Side-chain substitutions in an antibody Fv designed against a DUF6883 protein

The target was a DUF6883 domain-containing protein from Methylobacteriaceae. Its site combined a loop rich in charged residues with neighbouring loops and helical surfaces.

Target sequence: MSAFGGYGPLRVPSDKIVKYLLNVDHPKGGPKARFFLSFGFDPDRPGIMADALLGHFILNPGTLVPATQGALERMVIEGPLMSPDDRNPQVRSVWQREDDGTAWRLITAVPRAMMR

Starting Fv: VH: EVQLQESGPSLVKPSQTLSLTCSVTGDSVSRRSWSWIRKFPGNKLEYMGYISRNGRTGYHPSLKSRISITRDTSKNQYYLQLNSVTTEDTATYYCASGDGDVWGAGTTVTVSS VL: DIVLTQSPATLSVTPGDSVSLSCRASQSISDFLHWYQQKSHESPRLLIKYASTLASGIPSRFSGSGSGTDFTLSINSVETEDFGMYFCQQEKSETDTFGGGTKLEIK

Here is the predicted structure of the unmutated complex.
Amino acid sequence: MSAFGGYGPLRVPSDKIVKYLLNVDHPKGGPKARFFLSFGFDPDRPGIMADALLGHFILNPGTLVPATQGALERMVIEGPLMSPDDRNPQVRSVWQREDDGTAWRLITAVPRAMMR
Amino acid sequence: EVQLQESGPSLVKPSQTLSLTCSVTGDSVSRRSWSWIRKFPGNKLEYMGYISRNGRTGYHPSLKSRISITRDTSKNQYYLQLNSVTTEDTATYYCASGDGDVWGAGTTVTVSS
Amino acid sequence: DIVLTQSPATLSVTPGDSVSLSCRASQSISDFLHWYQQKSHESPRLLIKYASTLASGIPSRFSGSGSGTDFTLSINSVETEDFGMYFCQQEKSETDTFGGGTKLEIK
Repeated sequence: MSAFGGYGPLRVPSDKIVKYLLNVDHPKGGPKARFFLSFGFDPDRPGIMADALLGHFILNPGTLVPATQGALERMVIEGPLMSPDDRNPQVRSVWQREDDGTAWRLITAVPRAMMR
Repeated sequence: EVQLQESGPSLVKPSQTLSLTCSVTGDSVSRRSWSWIRKFPGNKLEYMGYISRNGRTGYHPSLKSRISITRDTSKNQYYLQLNSVTTEDTATYYCASGDGDVWGAGTTVTVSS
Repeated sequence: DIVLTQSPATLSVTPGDSVSLSCRASQSISDFLHWYQQKSHESPRLLIKYASTLASGIPSRFSGSGSGTDFTLSINSVETEDFGMYFCQQEKSETDTFGGGTKLEIK
């Protein structure tokens, strides 16, 4: 359930993309990075992936995971991620409510093909 | 060390096509993304577009109908074509690495009758 | 279309002063903002990437801050080689844009 106007600004930190999601040398993220690169994302153009992830939040249904003791709200988005090669792989993105109570920050993105 | 060098005409007539070459040394043109930027009289910079390591391109919307960026891996070069130029395309043209870390020296192109 | 507005247009200072240059985006760009210096007859030089990361070889007197829409380039104790033009650039999607620039000049 994706909705406009109810969730405030969206933020994709450059470090999530540059150091993790598109970093083939990341100890845990390397396989994800190779996956995303194979769909045309480019480590030299991380803004393209950031924009795709913003679109992923806006255009796809989401599940709100309420805040608990010690953990802020999360939004789990599932659906196609618009990729440069137009194959648009199925991806889950996870976002966390910022401390200011208004914005959502990207935590991670996982291709469905890699969820077992 | 990566180095970039622009080459091409310094004078182009209105309605013609501006063609520029960027020669890349110290890295393969296919291993990174590359961009074209221009600086107008009056110190305004415009990002024109890029070619990614996988060959995809992206262009500034105001130029999209008349710009083309291509590359040739055997020559280790990438290219700018800008069709139907006017005097408003007079600028210094730079090639640069996609991350903005390496730039050519720039080449000034005047569009004039 | 993301518009970047730089202020002030011109900033006159004495070497040794500390200064701050402003860049404001018309909509949020997270931290996808870069700062460049361009001196007369030179190519642009990358100073700061992703709002706050110092580019290789850039003196530590340069720093960047901000996220979202408001960004600042700070120069601690301006040196004579620092005078010139400063541009911000956003890297969100294929519609990268530059700000109009700030001229840092002596006195």

All structures and binding changes described here were predicted computationally, and none was observed experimentally. Binder residues carry the prefix HC (heavy chain) or LC (light chain), and unprefixed residues belong to the target. Numbering runs sequentially along each chain rather than following an antibody scheme.

In the starting model, the HC gathered around the target loop from Asp42 to Arg45, while the LC covered Val12, Ser14 and the helix beginning at Pro46. Each variant was made from, and compared with, the best design so far, termed the incumbent.

The first variant was HC Asp101Glu + LC Glu91Thr. HC Asp101 had no stable target contact, while LC Glu91 rested against Pro46. The pair was predicted to be a wash and was not kept. HC Glu101 likewise found no lasting partner, LC Thr91 only grazed Gly47, and the backbone of LC Glu94 gained a hydrogen bond to Arg45, perhaps offsetting the lost packing.

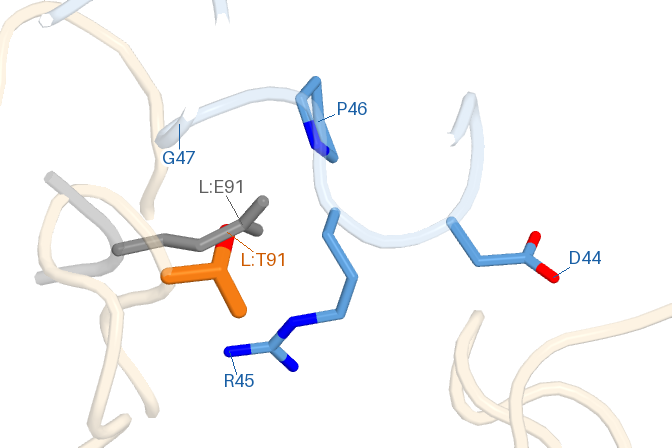
LC Glu91Thr beside Arg45, Pro46 and Gly47, with the old side chain in gray, the new one in orange and target residues in blue. Here and below, any dashes link polar atoms that lie close in one sampled model; the description keeps to bonds found in a majority of the models.

LC Ser30Pro replaced a serine that hydrogen-bonded to the backbone of Val12. When modelled, it appeared to impair binding. Proline made only slight contact with Val12, and its inability to donate a hydrogen bond probably accounted for the decline.

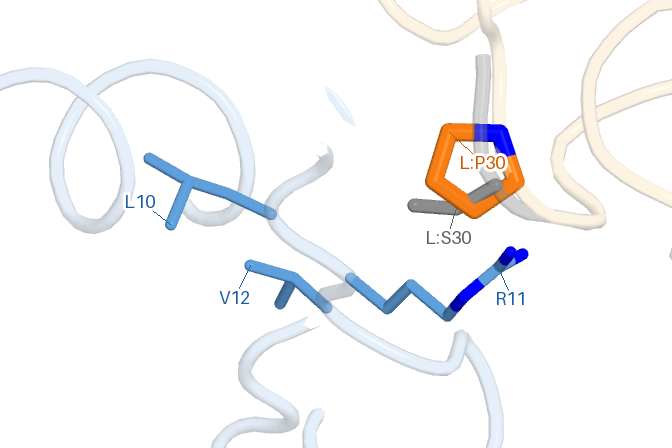
LC Ser30Pro beside Leu10, Arg11 and Val12.

HC Tyr50Glu + LC Ser93Gly changed a tyrosine lying against Arg45 and Ile48 and a serine that brushed Arg45, Gly47 and Asp51. The predicted binding outlook was strongly negative. HC Glu50 formed a salt bridge with Arg45 but lost Ile48, and LC Gly93 merely skimmed Arg45. The hydrogen bond from HC Tyr47 to Arg45 and the packing of HC Ser52 against Asp42 also disappeared. A new charge pair apparently could not replace the aromatic surface, although glycine may also have loosened its loop.

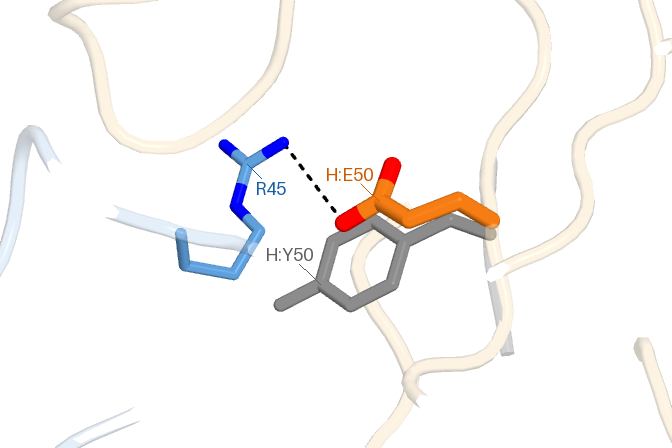
HC Tyr50Glu beside Arg45, with the old binder superimposed on the new pose.

LC Phe32Ile removed a ring that spanned Ser14, Pro46, Gly47 and Ala50. Computed against the incumbent, the outcome was sharply negative for binding. Isoleucine retained only Gly47, while LC Asp31 lost its packing against Ser14 and LC Glu91 against Pro46. The broad, flat ring seemed both to cover this patch and to help seat its neighbours.

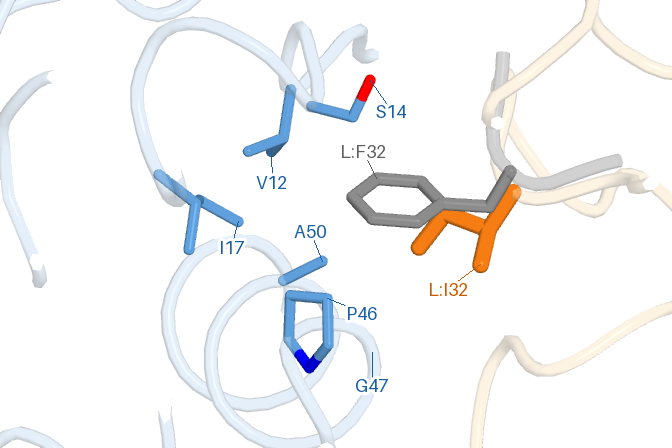
LC Phe32Ile among Ser14, Pro46, Gly47 and Ala50.

HC Gly98Asn added a side chain where glycine had scarcely reached Asp44 and Arg45. The prediction was a likely wash, and the incumbent stayed. Asparagine hydrogen-bonded to Arg45 and the Asp44 backbone, but HC Ser52 lost its contact with Asp42. The new bonds may only have repaid that loss and the cost of stripping water from polar groups.

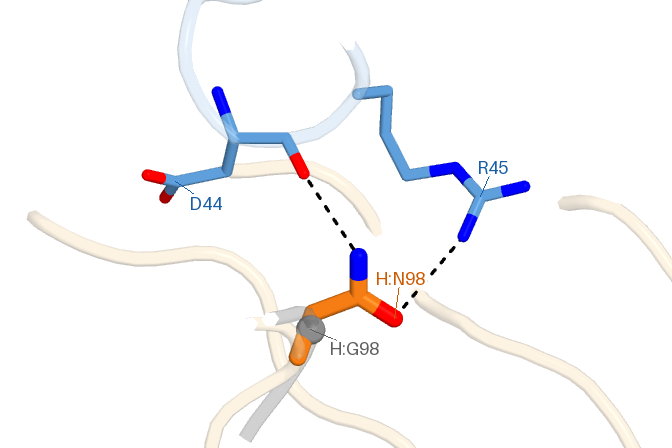
HC Gly98Asn beside Asp44 and Arg45.

LC Phe32Asp put a carboxylate in place of the ring over Ser14, Pro46, Gly47 and Ala50. In the model it appeared to impair binding severely. The variant could not be placed reliably, so its contacts were unknown, but a short, charged side chain was plausibly a poor match for this largely nonpolar patch.

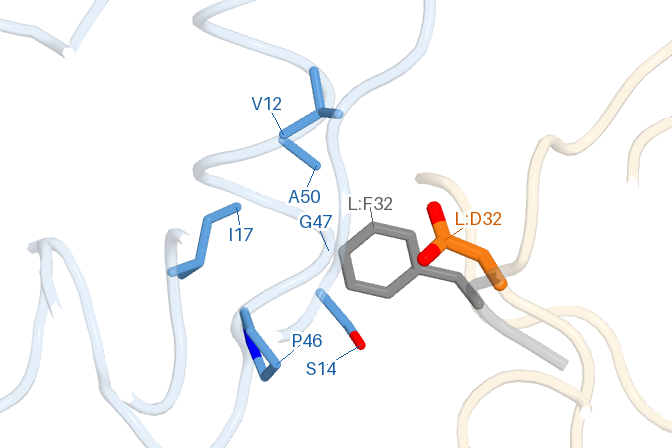
LC Phe32Asp, superimposed on the earlier design's pose, near Ser14, Pro46, Gly47 and Ala50.

HC Arg56Phe + LC Asp31Glu altered residues that packed against and hydrogen-bonded to Pro84 and Ser14, respectively. The computed binding outlook was neutral, and neither mutation was retained. LC Glu31 preserved the Ser14 interactions, while HC Phe56 left Pro84 for Ser38, Phe39, Gly40 and Asp85. Elsewhere, HC Arg32 gained a salt bridge to Asp44, HC Asp99 packed against that residue, and HC Asn54 bonded to the Leu37 backbone. The contacts did not explain why these additions brought no benefit.

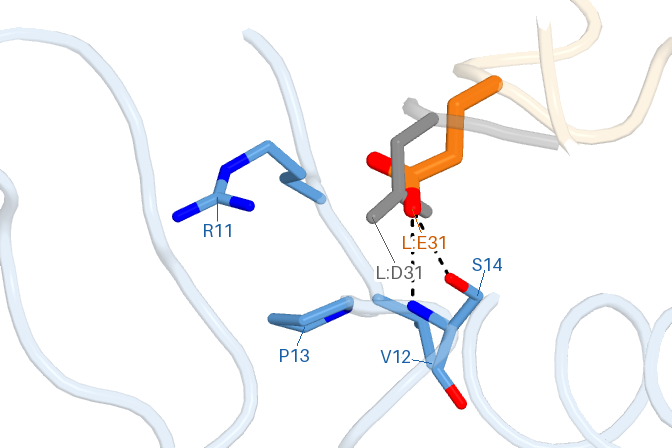
LC Asp31Glu beside Val12, Pro13 and Ser14.

HC Ser33His + HC Arg56Phe again replaced the arginine at Pro84, along with a serine that lay against Asp44 and Arg45 and bonded to Asp44 through its backbone. This was predicted to be a major setback. Histidine kept those contacts and added Asp42, while HC Phe56 met Gly40 and Asp85. Despite gains by HC Asn54 and LC Glu91, HC Tyr47 lost its bond to Arg45, HC Tyr50 its packing there, and HC Ser52 its contact with Asp42. Since HC Phe56 had been tolerated in another pairing, crowding by histidine was the likelier cause.

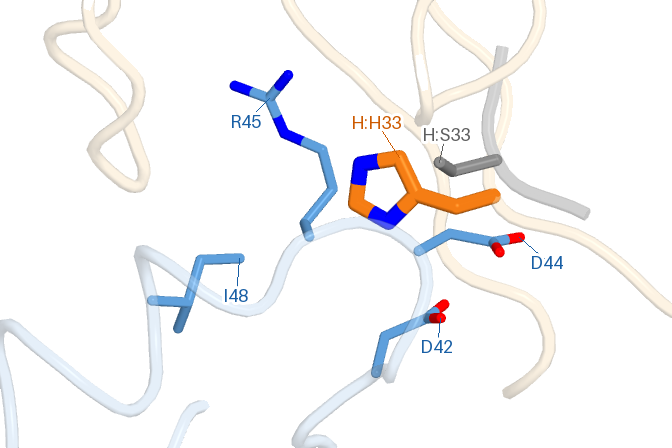
HC Ser33His among Asp42, Asp44, Arg45 and Ile48.

HC Ser52Arg lengthened a small residue that sat against Asp42. Modelling indicated that it greatly impaired binding. No dependable pose emerged. Although arginine complements aspartate in charge, there may simply have been no room for it.

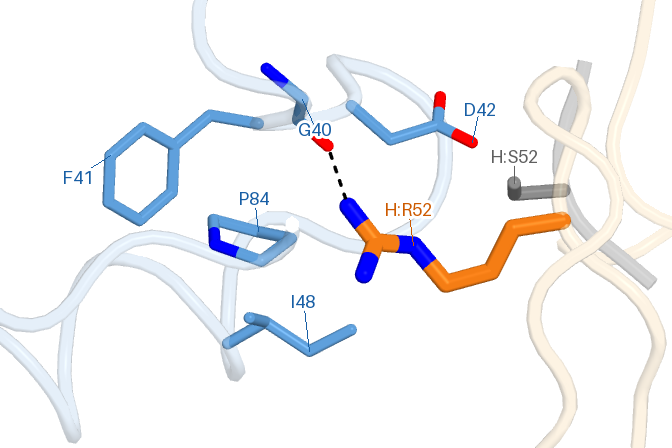
HC Ser52Arg near Gly40, Asp42, Ile48 and Pro84.

HC Ser33Ala + HC Arg56Ile changed the serine against Asp44 and Arg45 and the arginine bonded to the Pro84 backbone. The predicted binding outlook was positive, and this variant became the incumbent. Alanine kept the backbone bond and packing with Asp44, though not the Arg45 contact, and isoleucine lay against Pro84 and Asp85. HC Arg32 gained packing and a salt bridge with Asp44, and HC Asn54 bonded to the Leu37 backbone. Nonpolar side chains may have fitted these positions at a lower desolvation cost, but neither mutation was tested alone.

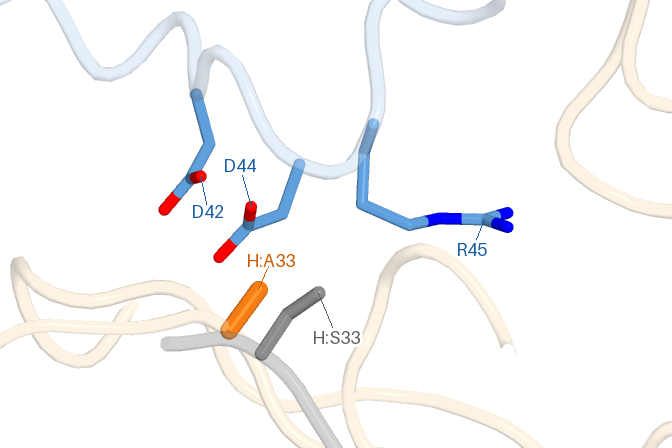
HC Ser33Ala beside Asp42, Asp44 and Arg45.

LC Lys92Leu replaced a lysine that had formed a salt bridge with Asp51 at the start but rested against Leu54 in the incumbent. The computed outcome was positive for binding, and the mutation was carried forward. Leucine packed against Ala50, Asp51 and Leu54, and LC Phe32 reached Val12, although HC Tyr47 lost its bond to Arg45. This helical face probably suited a hydrophobic partner better than a flexible, charged one.

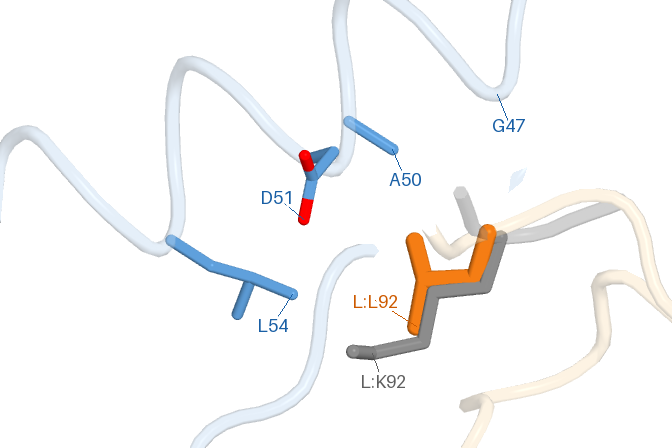
LC Lys92Leu beside Ala50, Asp51 and Leu54.

HC Ala33His + HC Gly98Arg enlarged the alanine against Asp44 and the glycine at the fringe of Asp44 and Arg45. By prediction, this was a large setback. Histidine bonded to Asp42 and touched Asp44 and Arg45, while HC Arg98 pressed its positive charge close to Arg45. HC Arg32 lost Asp44, and HC Ser52 lost Asp42. Crowding and repulsion could both have contributed.

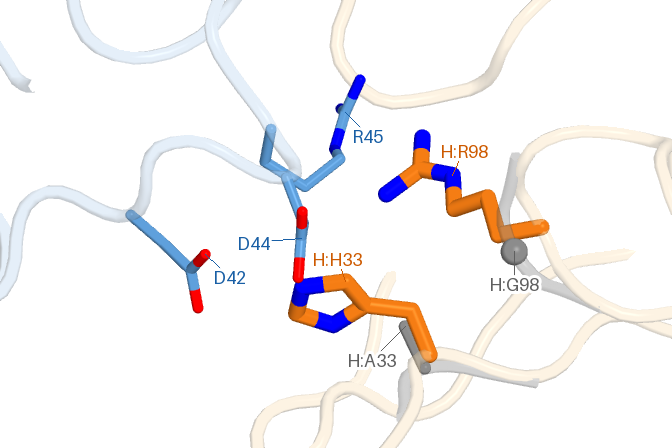
HC Ala33His + HC Gly98Arg near Asp42, Asp44 and Arg45, with the old binder superimposed on the new pose.

In HC Arg53Tyr + LC Phe32Tyr, the outgoing arginine had packed against Asp42 and Pro43 and formed salt bridges with Asp42 and Asp44, while the phenylalanine had covered Val12, Ser14, Pro46, Gly47 and Ala50. The modelled pair appeared to weaken binding. HC Tyr53 kept a backbone bond to Asp42 and engaged Leu37, but the salt bridges were gone. LC Tyr32 traded packing against Val12 for a hydrogen bond to its backbone. The lost charge was a plausible cause, though the added LC hydroxyl could not be excluded.

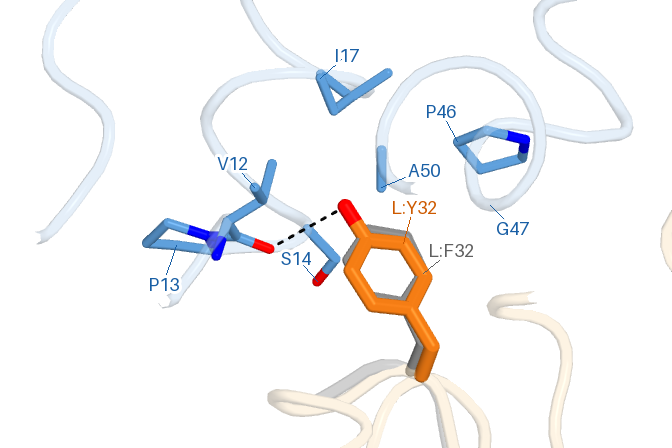
LC Phe32Tyr among Val12, Ser14, Pro46, Gly47 and Ala50.

LC Leu92Phe exchanged the leucine against Ala50, Asp51 and Leu54 for an aromatic residue. The predicted binding outlook was negative. The ring kept Ala50 and Leu54 but lost Asp51, while HC Tyr47 regained its bond to Arg45. Shape therefore seemed to matter here as well as hydrophobicity.

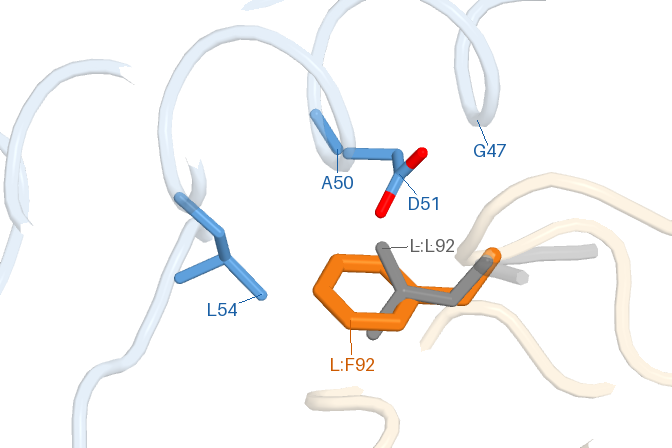
LC Leu92Phe beside Ala50, Asp51 and Leu54.

HC Arg32Tyr + HC Arg53Asn replaced the arginines paired with Asp44 and, in the case of HC Arg53, also Asp42. Against the incumbent, the computed outcome was strongly negative for binding. HC Tyr32 hardly reached either aspartate, HC Asn53 kept only the backbone bond to Asp42, and HC Asp99 lost Asp44. Leaving the acidic loop without these counter-charges was the probable reason.

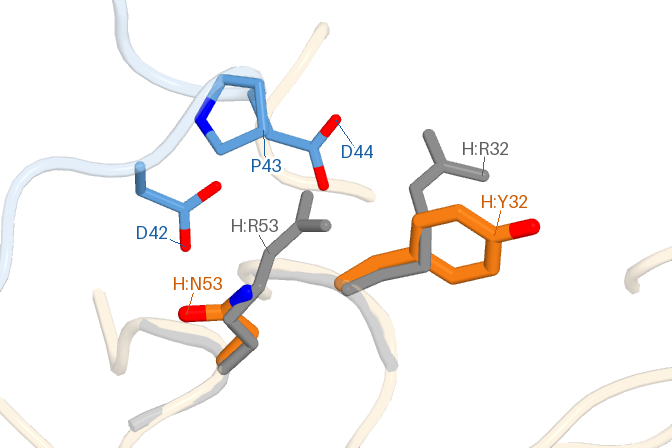
HC Arg32Tyr + HC Arg53Asn beside Asp42, Pro43 and Asp44.

LC Glu91Asp + LC Leu92Phe shortened a glutamate that by then lay against Pro46 and Gly47 and bonded to the Gly47 backbone, and again replaced the leucine at Ala50, Asp51 and Leu54. The pair was a predicted setback. LC Asp91 made only glancing contacts, apparently lacking the reach for that bond, while LC Phe92 again missed Asp51 and LC Phe32 lost Val12. Because LC Leu92Phe was unfavourable alone, the aspartate's share remained uncertain.

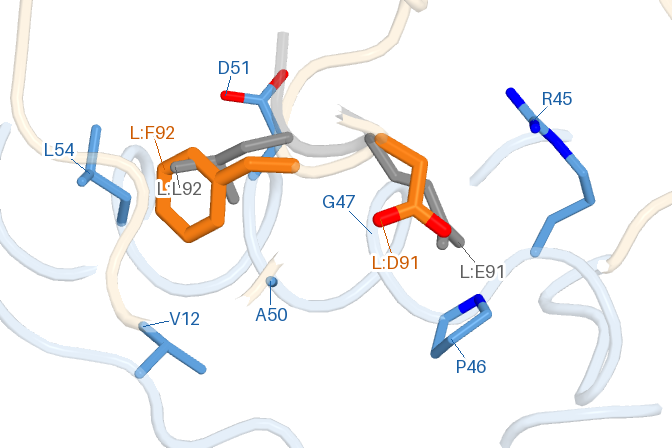
LC Glu91Asp + LC Leu92Phe near Pro46, Gly47, Ala50, Asp51 and Leu54.

HC Arg53His + LC Asp31Ser changed the arginine bridging Asp42 and Asp44 and the aspartate bonded to the side chain and backbone of Ser14. When modelled, it appeared to impair binding greatly. Histidine touched Leu37 and hydrogen-bonded to Asp42 without forming salt bridges, and serine all but lost Ser14. Weakened polar anchoring on both chains probably explained the result.

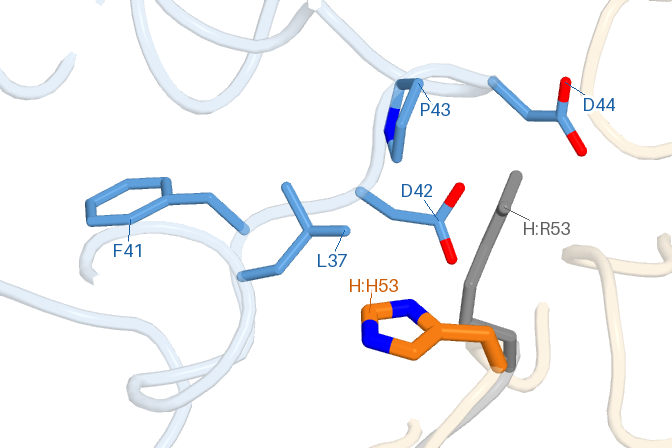
HC Arg53His near Leu37, Asp42, Pro43 and Asp44.

The best design overall carried HC Ser33Ala + HC Arg56Ile + LC Lys92Leu. It was predicted to bind far better than the starting Fv, and its interface was modelled with confidence.

Final Fv: VH: EVQLQESGPSLVKPSQTLSLTCSVTGDSVSRRAWSWIRKFPGNKLEYMGYISRNGITGYHPSLKSRISITRDTSKNQYYLQLNSVTTEDTATYYCASGDGDVWGAGTTVTVSS VL: DIVLTQSPATLSVTPGDSVSLSCRASQSISDFLHWYQQKSHESPRLLIKYASTLASGIPSRFSGSGSGTDFTLSINSVETEDFGMYFCQQELSETDTFGGGTKLEIK

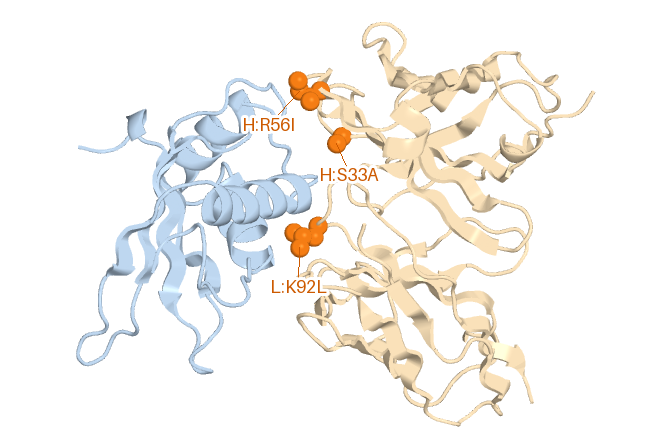
The final complex, with the target in pale blue, the binder in pale orange and the side chains that differ from the start as orange spheres.

At the acidic loop, the predictions favoured arginines at HC 32 and HC 53 to meet Asp42 and Asp44, although these were only ever replaced in paired mutations. Beside them they favoured small residues, alanine at HC 33 and serine at HC 52, with tyrosine at HC 50 over Arg45 and Ile48 and isoleucine at HC 56 against Pro84 and Asp85. On the LC, they favoured phenylalanine at LC 32 across the Pro46 patch and leucine at LC 92 against Ala50 and Leu54. Hydrogen-bonding residues flanked these: serine at LC 30 for Val12, aspartate or glutamate at LC 31 for Ser14 and, less decisively, glutamate at LC 91 for Gly47.

The predictions disfavoured variants with bulk at HC 33 or HC 52, positive charge at HC 98 beside Arg45, proline at LC 30, isoleucine or aspartate at LC 32, or phenylalanine at LC 92. Extra hydrogen bonds and salt bridges were no assurance of better predicted binding, which seemed to depend more on side chains that fitted without displacing their neighbours.